Researcher: How does a small protein grip a helical surface where exposed hydrophobic side chains lie among acidic ones? The target is an XRE family transcriptional regulator from Cyanophyceae, possibly just one domain, and our minibinder has 75 residues.

The target sequence is: MTRTTNQNLTDITDIFPFVIKTEEQYNKALSITESLFFKENRNQEEEKALDVWTVLIEMYENQQFSPGSEATPVSTLNTLMESQGITQADLVREGIGSSGVVSEIVNNKRTISNKQAKKLAEIFHVSPEVFIHFD

The starting binder is: MKKTKKEIARALWEIRKEADEKIGVNFPLSSIIRAYKDGDLLKYIAKAYDYASNHYGKSPEAREEILEKLKELAQ

The predicted pose of the binder on its target:
């Protein structure tokens, strides 16, 4: 009885590595990696598993996002709103769009159009290029 | 201020979870692991701060909390 409970603490090595293609798979891989990374006194099998899972999550992360200094049009908009005290209701009043459209823009669910970028530039006194996405 | 490498890595791991849940920002977890091994955790924290500062997501209040935690961790 007691010996089998110790094996349950290492059951994560029984999960065969897989190429990560979905967010669900990514979240599972993160959980496995967390268990391995913070485990005290990893055995050789656990060390190998940690190395493999680290590579697999890195591959997915490199395709999906980069942390760093890159600003996006939406991140810039949110920064300017916070610093100048401009609310979503103010943007609706200024004609950026309906409350639903403005909400989707500030939550990164809708792209800022060139027309909206020009209006935002006037509101915040910046170049419209900060709000324009270039393909 | 006198946190060990392991304590910093655990704090970053928890901050990453919080950012994902509360503002939808996914810091690269693989970068925490590699920064830990290479002793570059402060460099990683600076990158995470910059990324979070440019991404508001769902909650400006949660974003500010995350930025404060990253700032404290970098001291």
């Amino acid at each position: 009885m007691t010996r089998t409970t110790n094996q349950n603490l290492t059951d994560i090595t029984d999960i065969f590595p897989f190429v990560i293609k979905t967010e669900e798979q990514y979240n599972k891989a993160l959980s496995i990696t967390e268990s391995l990374f913070f485990k005290e006194n990893r055995n050789q099998e656990e060390e190998k598993a940690l190395d493999v899972w680290t590579v697999l999550i890195e591959m997915y992360e490199n395709q999906q996002f980069s942390p760093g200094s890159e600003a996006t049009p939406v991140s810039t908009l949110n920064t300017l709103m916070e610093s100048q005290g401009i609310t979503q209701a103010d943007l609706v009043r200024e004609g950026i769009g309906s409350s639903g459209v403005v909400s989707e823009i500030v939550n990164n669910k809708r792209t800022i159009s060139n027309k909206q970028a020009k209006k935002l530039a006037e509101i915040f006194h910046v170049s419209p290029e900060v709000f324009i996405h270039f393909d | 201020m006198k946190k060990t490498k392991k304590e910093i890595a655990r704090a970053l791991w928890e901050i990453r979870k919080e950012a994902d849940e509360k503002i939808g920002v996914n810091f690269p977890l693989s970068s925490i692991i590699r920064a830990y091994k290479d002793g570059d955790l402060l460099k990683y924290i600076a990158k995470a701060y910059d990324y979070a500062s440019n991404h508001y997501g769902k909650s400006p209040e949660a974003r500010e909390e995350i930025l404060e935690k990253l700032k404290e961790l970098a001291q």

Modeller: It has to cover the greasy patches without burying charges unpaired. All structures and binding effects discussed here are computed, not measured. Each mutant is compared with the parent, the best design so far.

Researcher: What would you expect Y56T to do to binding strength?

Modeller: Probably nothing; the prediction is about level, so the parent stays. The pose shifts, but neither tyrosine nor threonine at this binder loop position keeps in contact with the target.

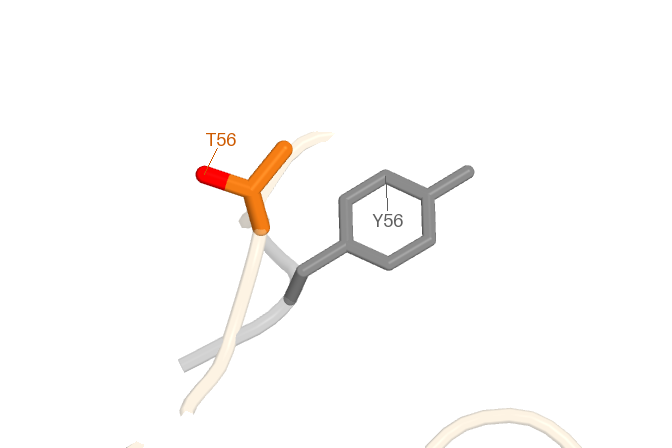
Y56T, with the old side chain gray and the new one orange; target residues, blue in close-ups, are too distant to appear here. Each close-up shows one of several predicted models, with close polar atoms joined by dashes; the description keeps to bonds found in a majority of the models.

Researcher: Does K6A+K37R retain less affinity than the parent?

Modeller: No, predicted affinity is about the same, and neither edit is kept. In binder helix 1, Ala6 gives up only a glancing contact with target Phe37 and Phe38. In helix 2, arginine preserves lysine's salt bridge to target Asp51.

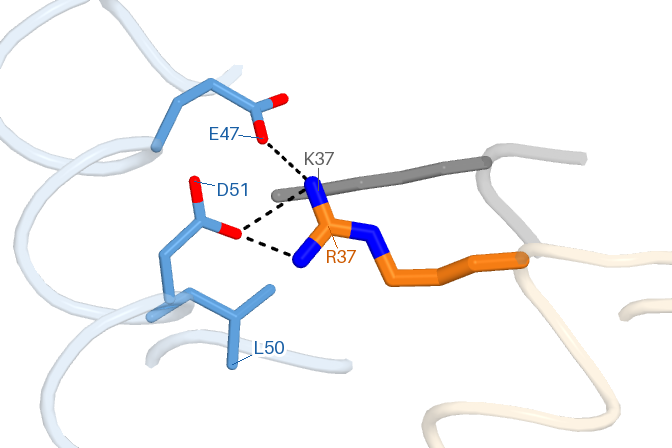
K37R beside target Glu47, Leu50 and Asp51.

Researcher: Should R34Y+Y56F be considered a downgrade?

Modeller: No, a predicted upgrade, and it becomes the parent. In binder helix 2, Tyr34 replaces a salt bridge to target Glu58 with a hydrogen bond, and rests against both Glu58 and Thr54. The pose shifts, pairing binder Arg10 with target Glu34 and bringing binder Tyr51 against target Gly68. Binder Phe56 makes no lasting contact, so the new ring at 34 is the likelier cause, though it is not isolated.

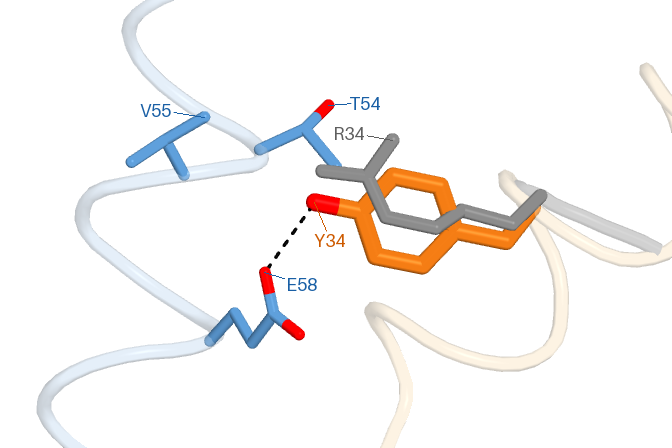
R34Y beside target Thr54, Val55 and Glu58.

Researcher: How would I33Y+D50P+Y51L affect binding?

Modeller: It is expected to weaken it, so the parent stays. In binder helix 2, Tyr33 keeps isoleucine's contacts with target Phe37 and Thr54, adding Leu50 and a hydrogen bond to Asp51. In helix 3, however, Leu51 loses target Gly68, while position 50 merely brushes target Thr79 instead of Ala71. Proline may distort that helix, but the edits cannot be separated.

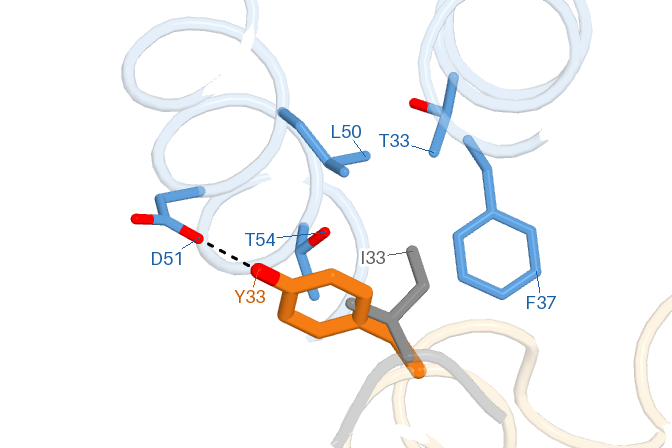
I33Y among target Thr33, Phe37, Leu50, Asp51 and Thr54.

Researcher: Does K47A+S53A hold less affinity than the parent?

Modeller: No, its computed affinity is similar, and it is set aside. The pose moves, but these binder helix 3 positions have no stable target partner before or after.

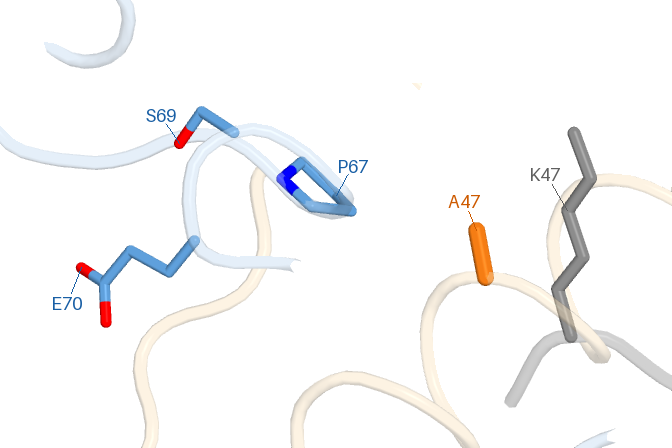
K47A with target Pro67, Ser69 and Glu70.

Researcher: Is Y34D+F56M+K71Q a step down?

Modeller: Yes, a predicted downgrade, so it is dropped. Binder Asp34 loses tyrosine's packing and hydrogen bond, and puts a negative charge near target Glu58, probably repelling it. Binder Tyr51 also leaves target Gly68. The other two edited positions stay off the interface.

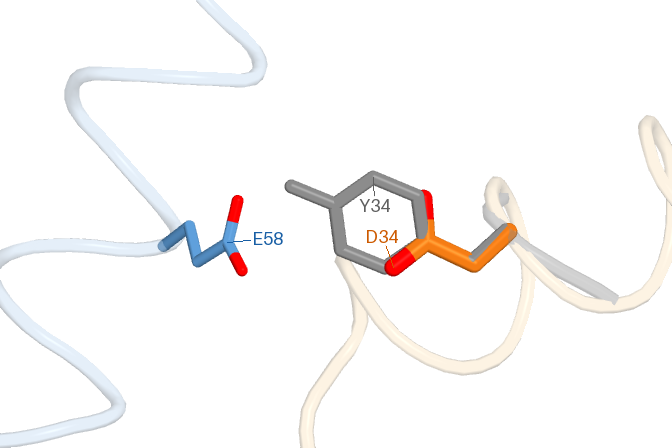
Y34D beside target Glu58.

Researcher: What should A46K+D50N do to binding, if anything?

Modeller: Probably nothing, by the prediction, so the parent stands. In binder helix 3, position 46 remains unengaged and Asn50 loses a faint touch on target Ala71. Binder Tyr51 leaves target Gly68 here too, suggesting that contact matters little.

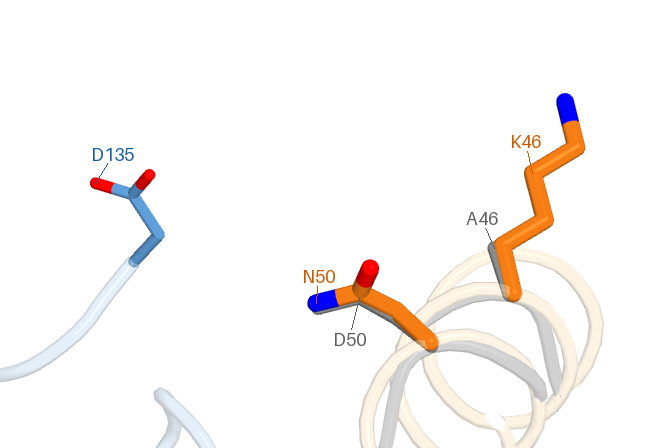
D50N+A46K with target Asp135.

Researcher: Does R10V+Y49I+R63W retain less affinity?

Modeller: Yes, it is predicted to retain less, and is discarded. In binder helix 1, Val10 still meets target Phe38 but cannot form arginine's salt bridge to Glu34. The pose shifts, and binder Pro28 loses target Glu61. Binder positions 49 and 63 have no steady partners either way, making the lost bridge a plausible cause.

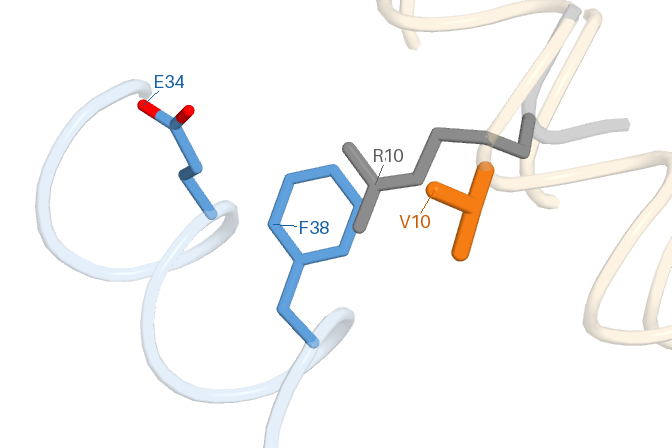
R10V beside target Glu34 and Phe38.

Researcher: Would you count L29V+K47V as a downgrade?

Modeller: No, a modelled upgrade, and both edits carry forward. In binder helix 2, Val29, like leucine, sits against target Leu30 and hydrogen-bonds through its backbone to Glu61. Binder position 47 stays unengaged. The pose shifts, and binder Arg16 loses its hydrogen bond to target Tyr26. These contacts do not explain the gain.

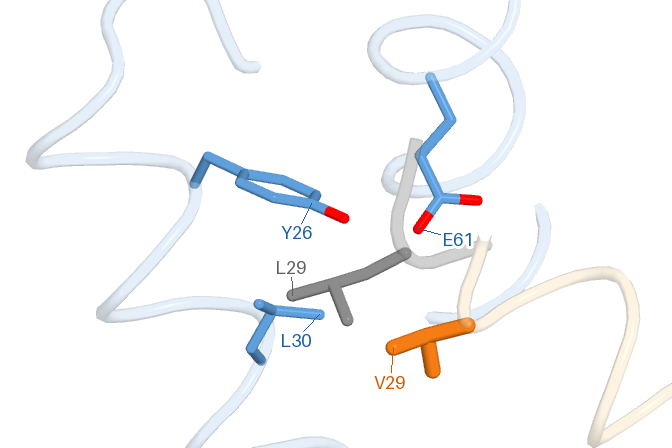
L29V beside target Tyr26, Leu30 and Glu61.

Researcher: What effect do you expect from A9L+R16M?

Modeller: Far weaker predicted binding, so the parent stays. In binder helix 1, Ala9 nestles against target Phe37, whereas Leu9 only grazes Phe38 in a shifted pose. Binder Met16 loses a light contact with target Leu30. Leucine may be too bulky for the close approach alanine allows, though either edit could contribute.

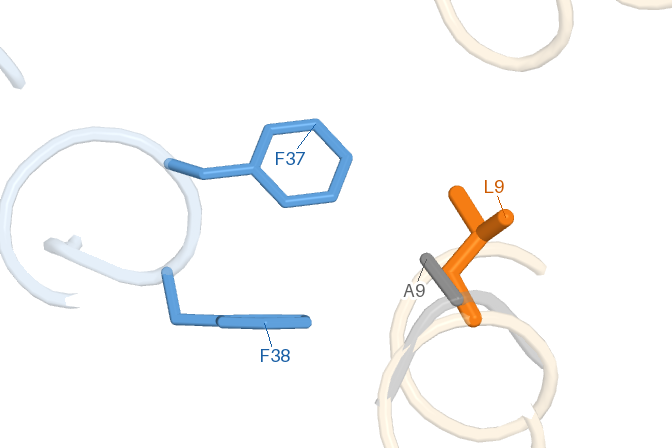
A9L beside target Phe37 and Phe38.

Researcher: Does I33F+Y34K have less affinity than the parent?

Modeller: Yes, computed affinity falls, and it is dropped. Binder Phe33 adds target Thr33, and binder Ala9 gains target Phe38. But binder Lys34 loses tyrosine's hold on target Thr54 and Glu58. As the pose moves, binder Trp13 leaves target Phe37, and the bridge from binder Lys37 to target Asp51 breaks. Extra bulk at 33, the missing tyrosine, or both may be responsible.

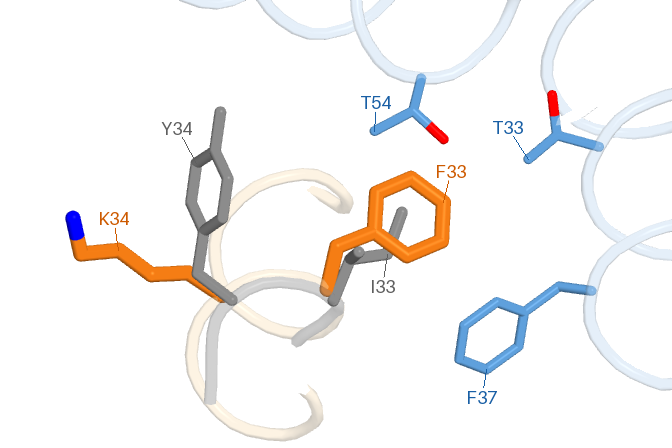
I33F+Y34K with target Thr33, Phe37 and Thr54.

Researcher: Should we regard G24A+Y51R+H55L as a downgrade?

Modeller: No, essentially a lateral move in the prediction, and it is not kept. Binder loop positions 24 and 55 remain out of steady contact, while Arg51 in helix 3 only skims target Phe65.

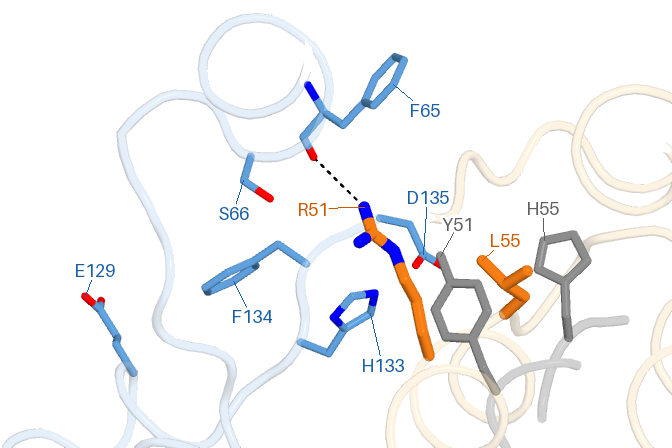
Y51R+H55L with target residues including Phe65, Ser66 and Phe134.

Researcher: How would K37Y+N54D change binding strength?

Modeller: Little change is expected, and the parent remains. Binder Tyr37 trades the salt bridge to target Asp51 for contact with target Phe37 and a hydrogen bond to Arg42, perhaps an even exchange. Binder position 54, in helix 3, finds no partner.

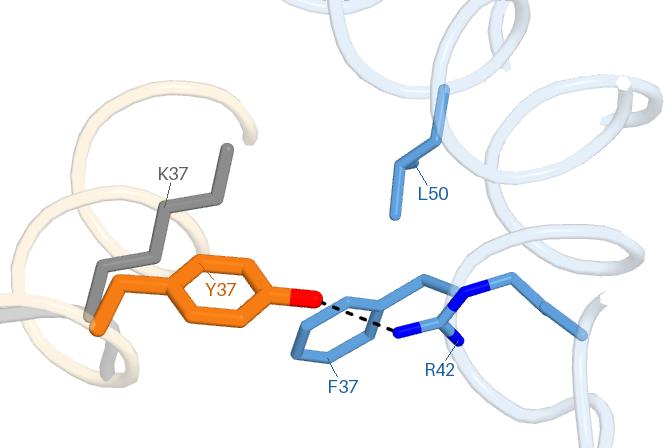
K37Y beside target Phe37, Arg42 and Leu50.

Researcher: Does the N26R mutant retain less affinity?

Modeller: No, it is predicted to hold more, and becomes the parent. In the binder loop before helix 2, Arg26 keeps asparagine's contact with target Phe65 and adds a salt bridge to Glu23. This lone edit earns the credit, probably because a long, positive side chain can serve both partners.

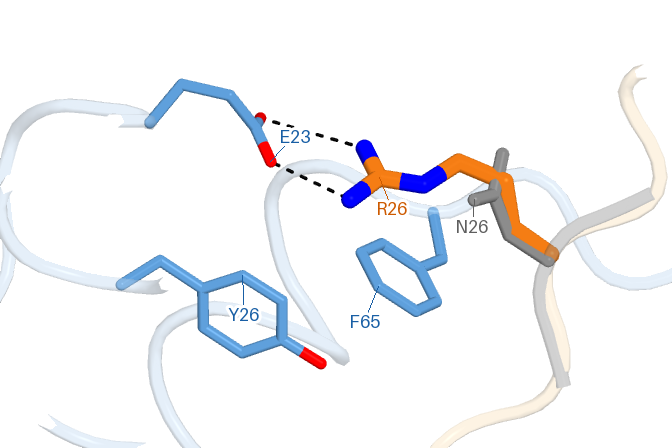
N26R beside target Glu23, Tyr26 and Phe65.

Researcher: Does K6E+S53K amount to a downgrade?

Modeller: No, a sideways move as modelled, so it is set aside. Binder Lys53 gains a salt bridge to target Glu82. Binder Glu6 removes a positive charge near target Arg42 but loosens contact with Phe38, and binder Arg10 loses its bridge to target Glu34. Gains and losses may cancel.

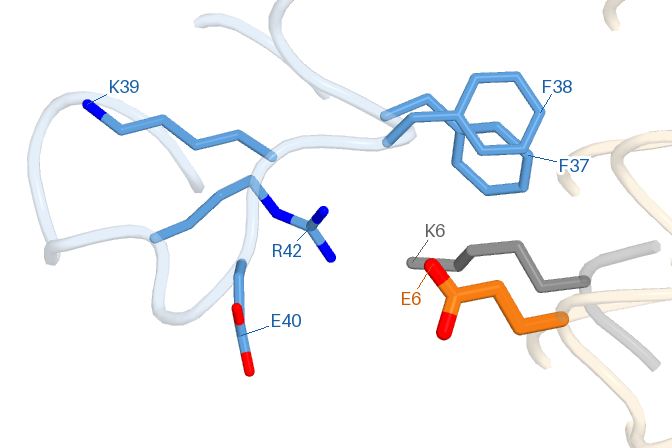
K6E with target residues including Phe38, Glu40 and Arg42.

Researcher: What would you expect of K43S+Y51Q+S53K?

Modeller: Stronger predicted binding, and all three helix 3 edits are kept. Binder Ser43 exchanges contact with target Val130 for Val126 and a hydrogen bond to the Ser127 backbone. Binder Lys53 again bridges to target Glu82, while position 51 still only brushes target Ser69. Binder Ser30 also gains contact with target Ile57. The new polar links plausibly help, but no edit is isolated.

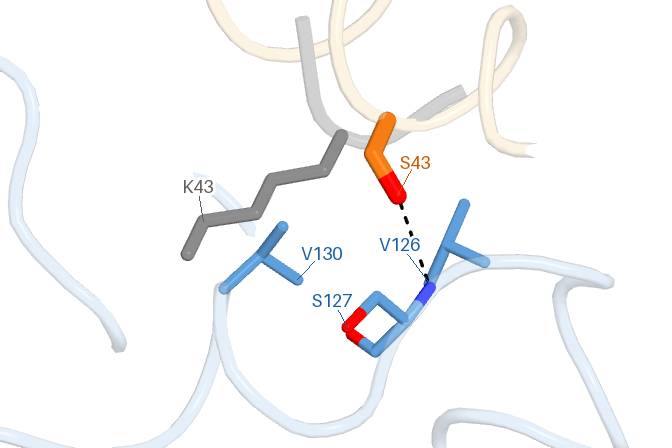
K43S beside target Val126, Ser127 and Val130.

Researcher: Which design comes out best overall?

Modeller: That mutant, which carries N26R+L29V+R34Y+K43S+K47V+Y51Q+S53K+Y56F. It is predicted to bind far better than the start, with a confidently modelled interface.

Its sequence is: MKKTKKEIARALWEIRKEADEKIGVRFPVSSIIYAYKDGDLLSYIAVAYDQAKNHFGKSPEAREEILEKLKELAQ

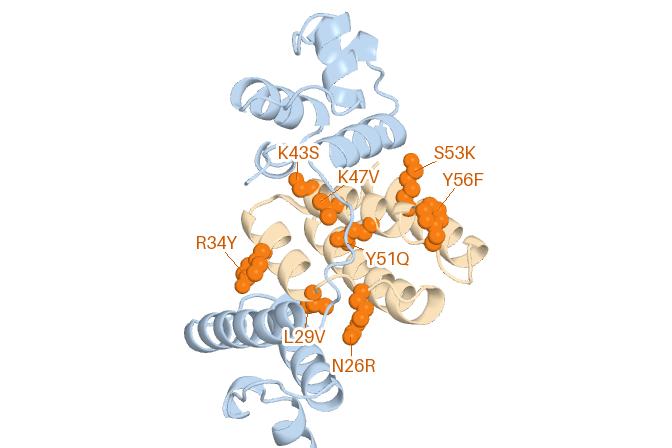
The final complex, with the target pale blue, the binder pale orange and side chains that differ from the start as orange spheres.

Researcher: What does this target want from a binder?

Modeller: The predictions favor hydrophobic cover for the target's Phe37 and Phe38 patch, supplied by binder Ala9, Trp13, Ile33 and Tyr36. Nearby, binder Val29 and Ser30 hydrogen-bond to target Glu61, and binder Tyr34 offers a ring and a hydroxyl to target Thr54 and Glu58.

Around that core, they favor positive side chains facing acids: binder Arg10, Arg26, Lys37 and Lys53 pair with target Glu34, Glu23, Asp51 and Glu82, respectively, although arginine or tyrosine also appears tolerated at binder position 37. In the final model, short polar residues help seat helix 3, with binder Ser43 bonding to target Ser127, and binder Asp50 to target Ser75 and Thr79.

They disfavor binders with extra bulk at 9, aromatics at 33, aspartate or lysine at 34, valine at 10 or proline in helix 3. Each of those cautions comes from combined edits, so each remains an inference.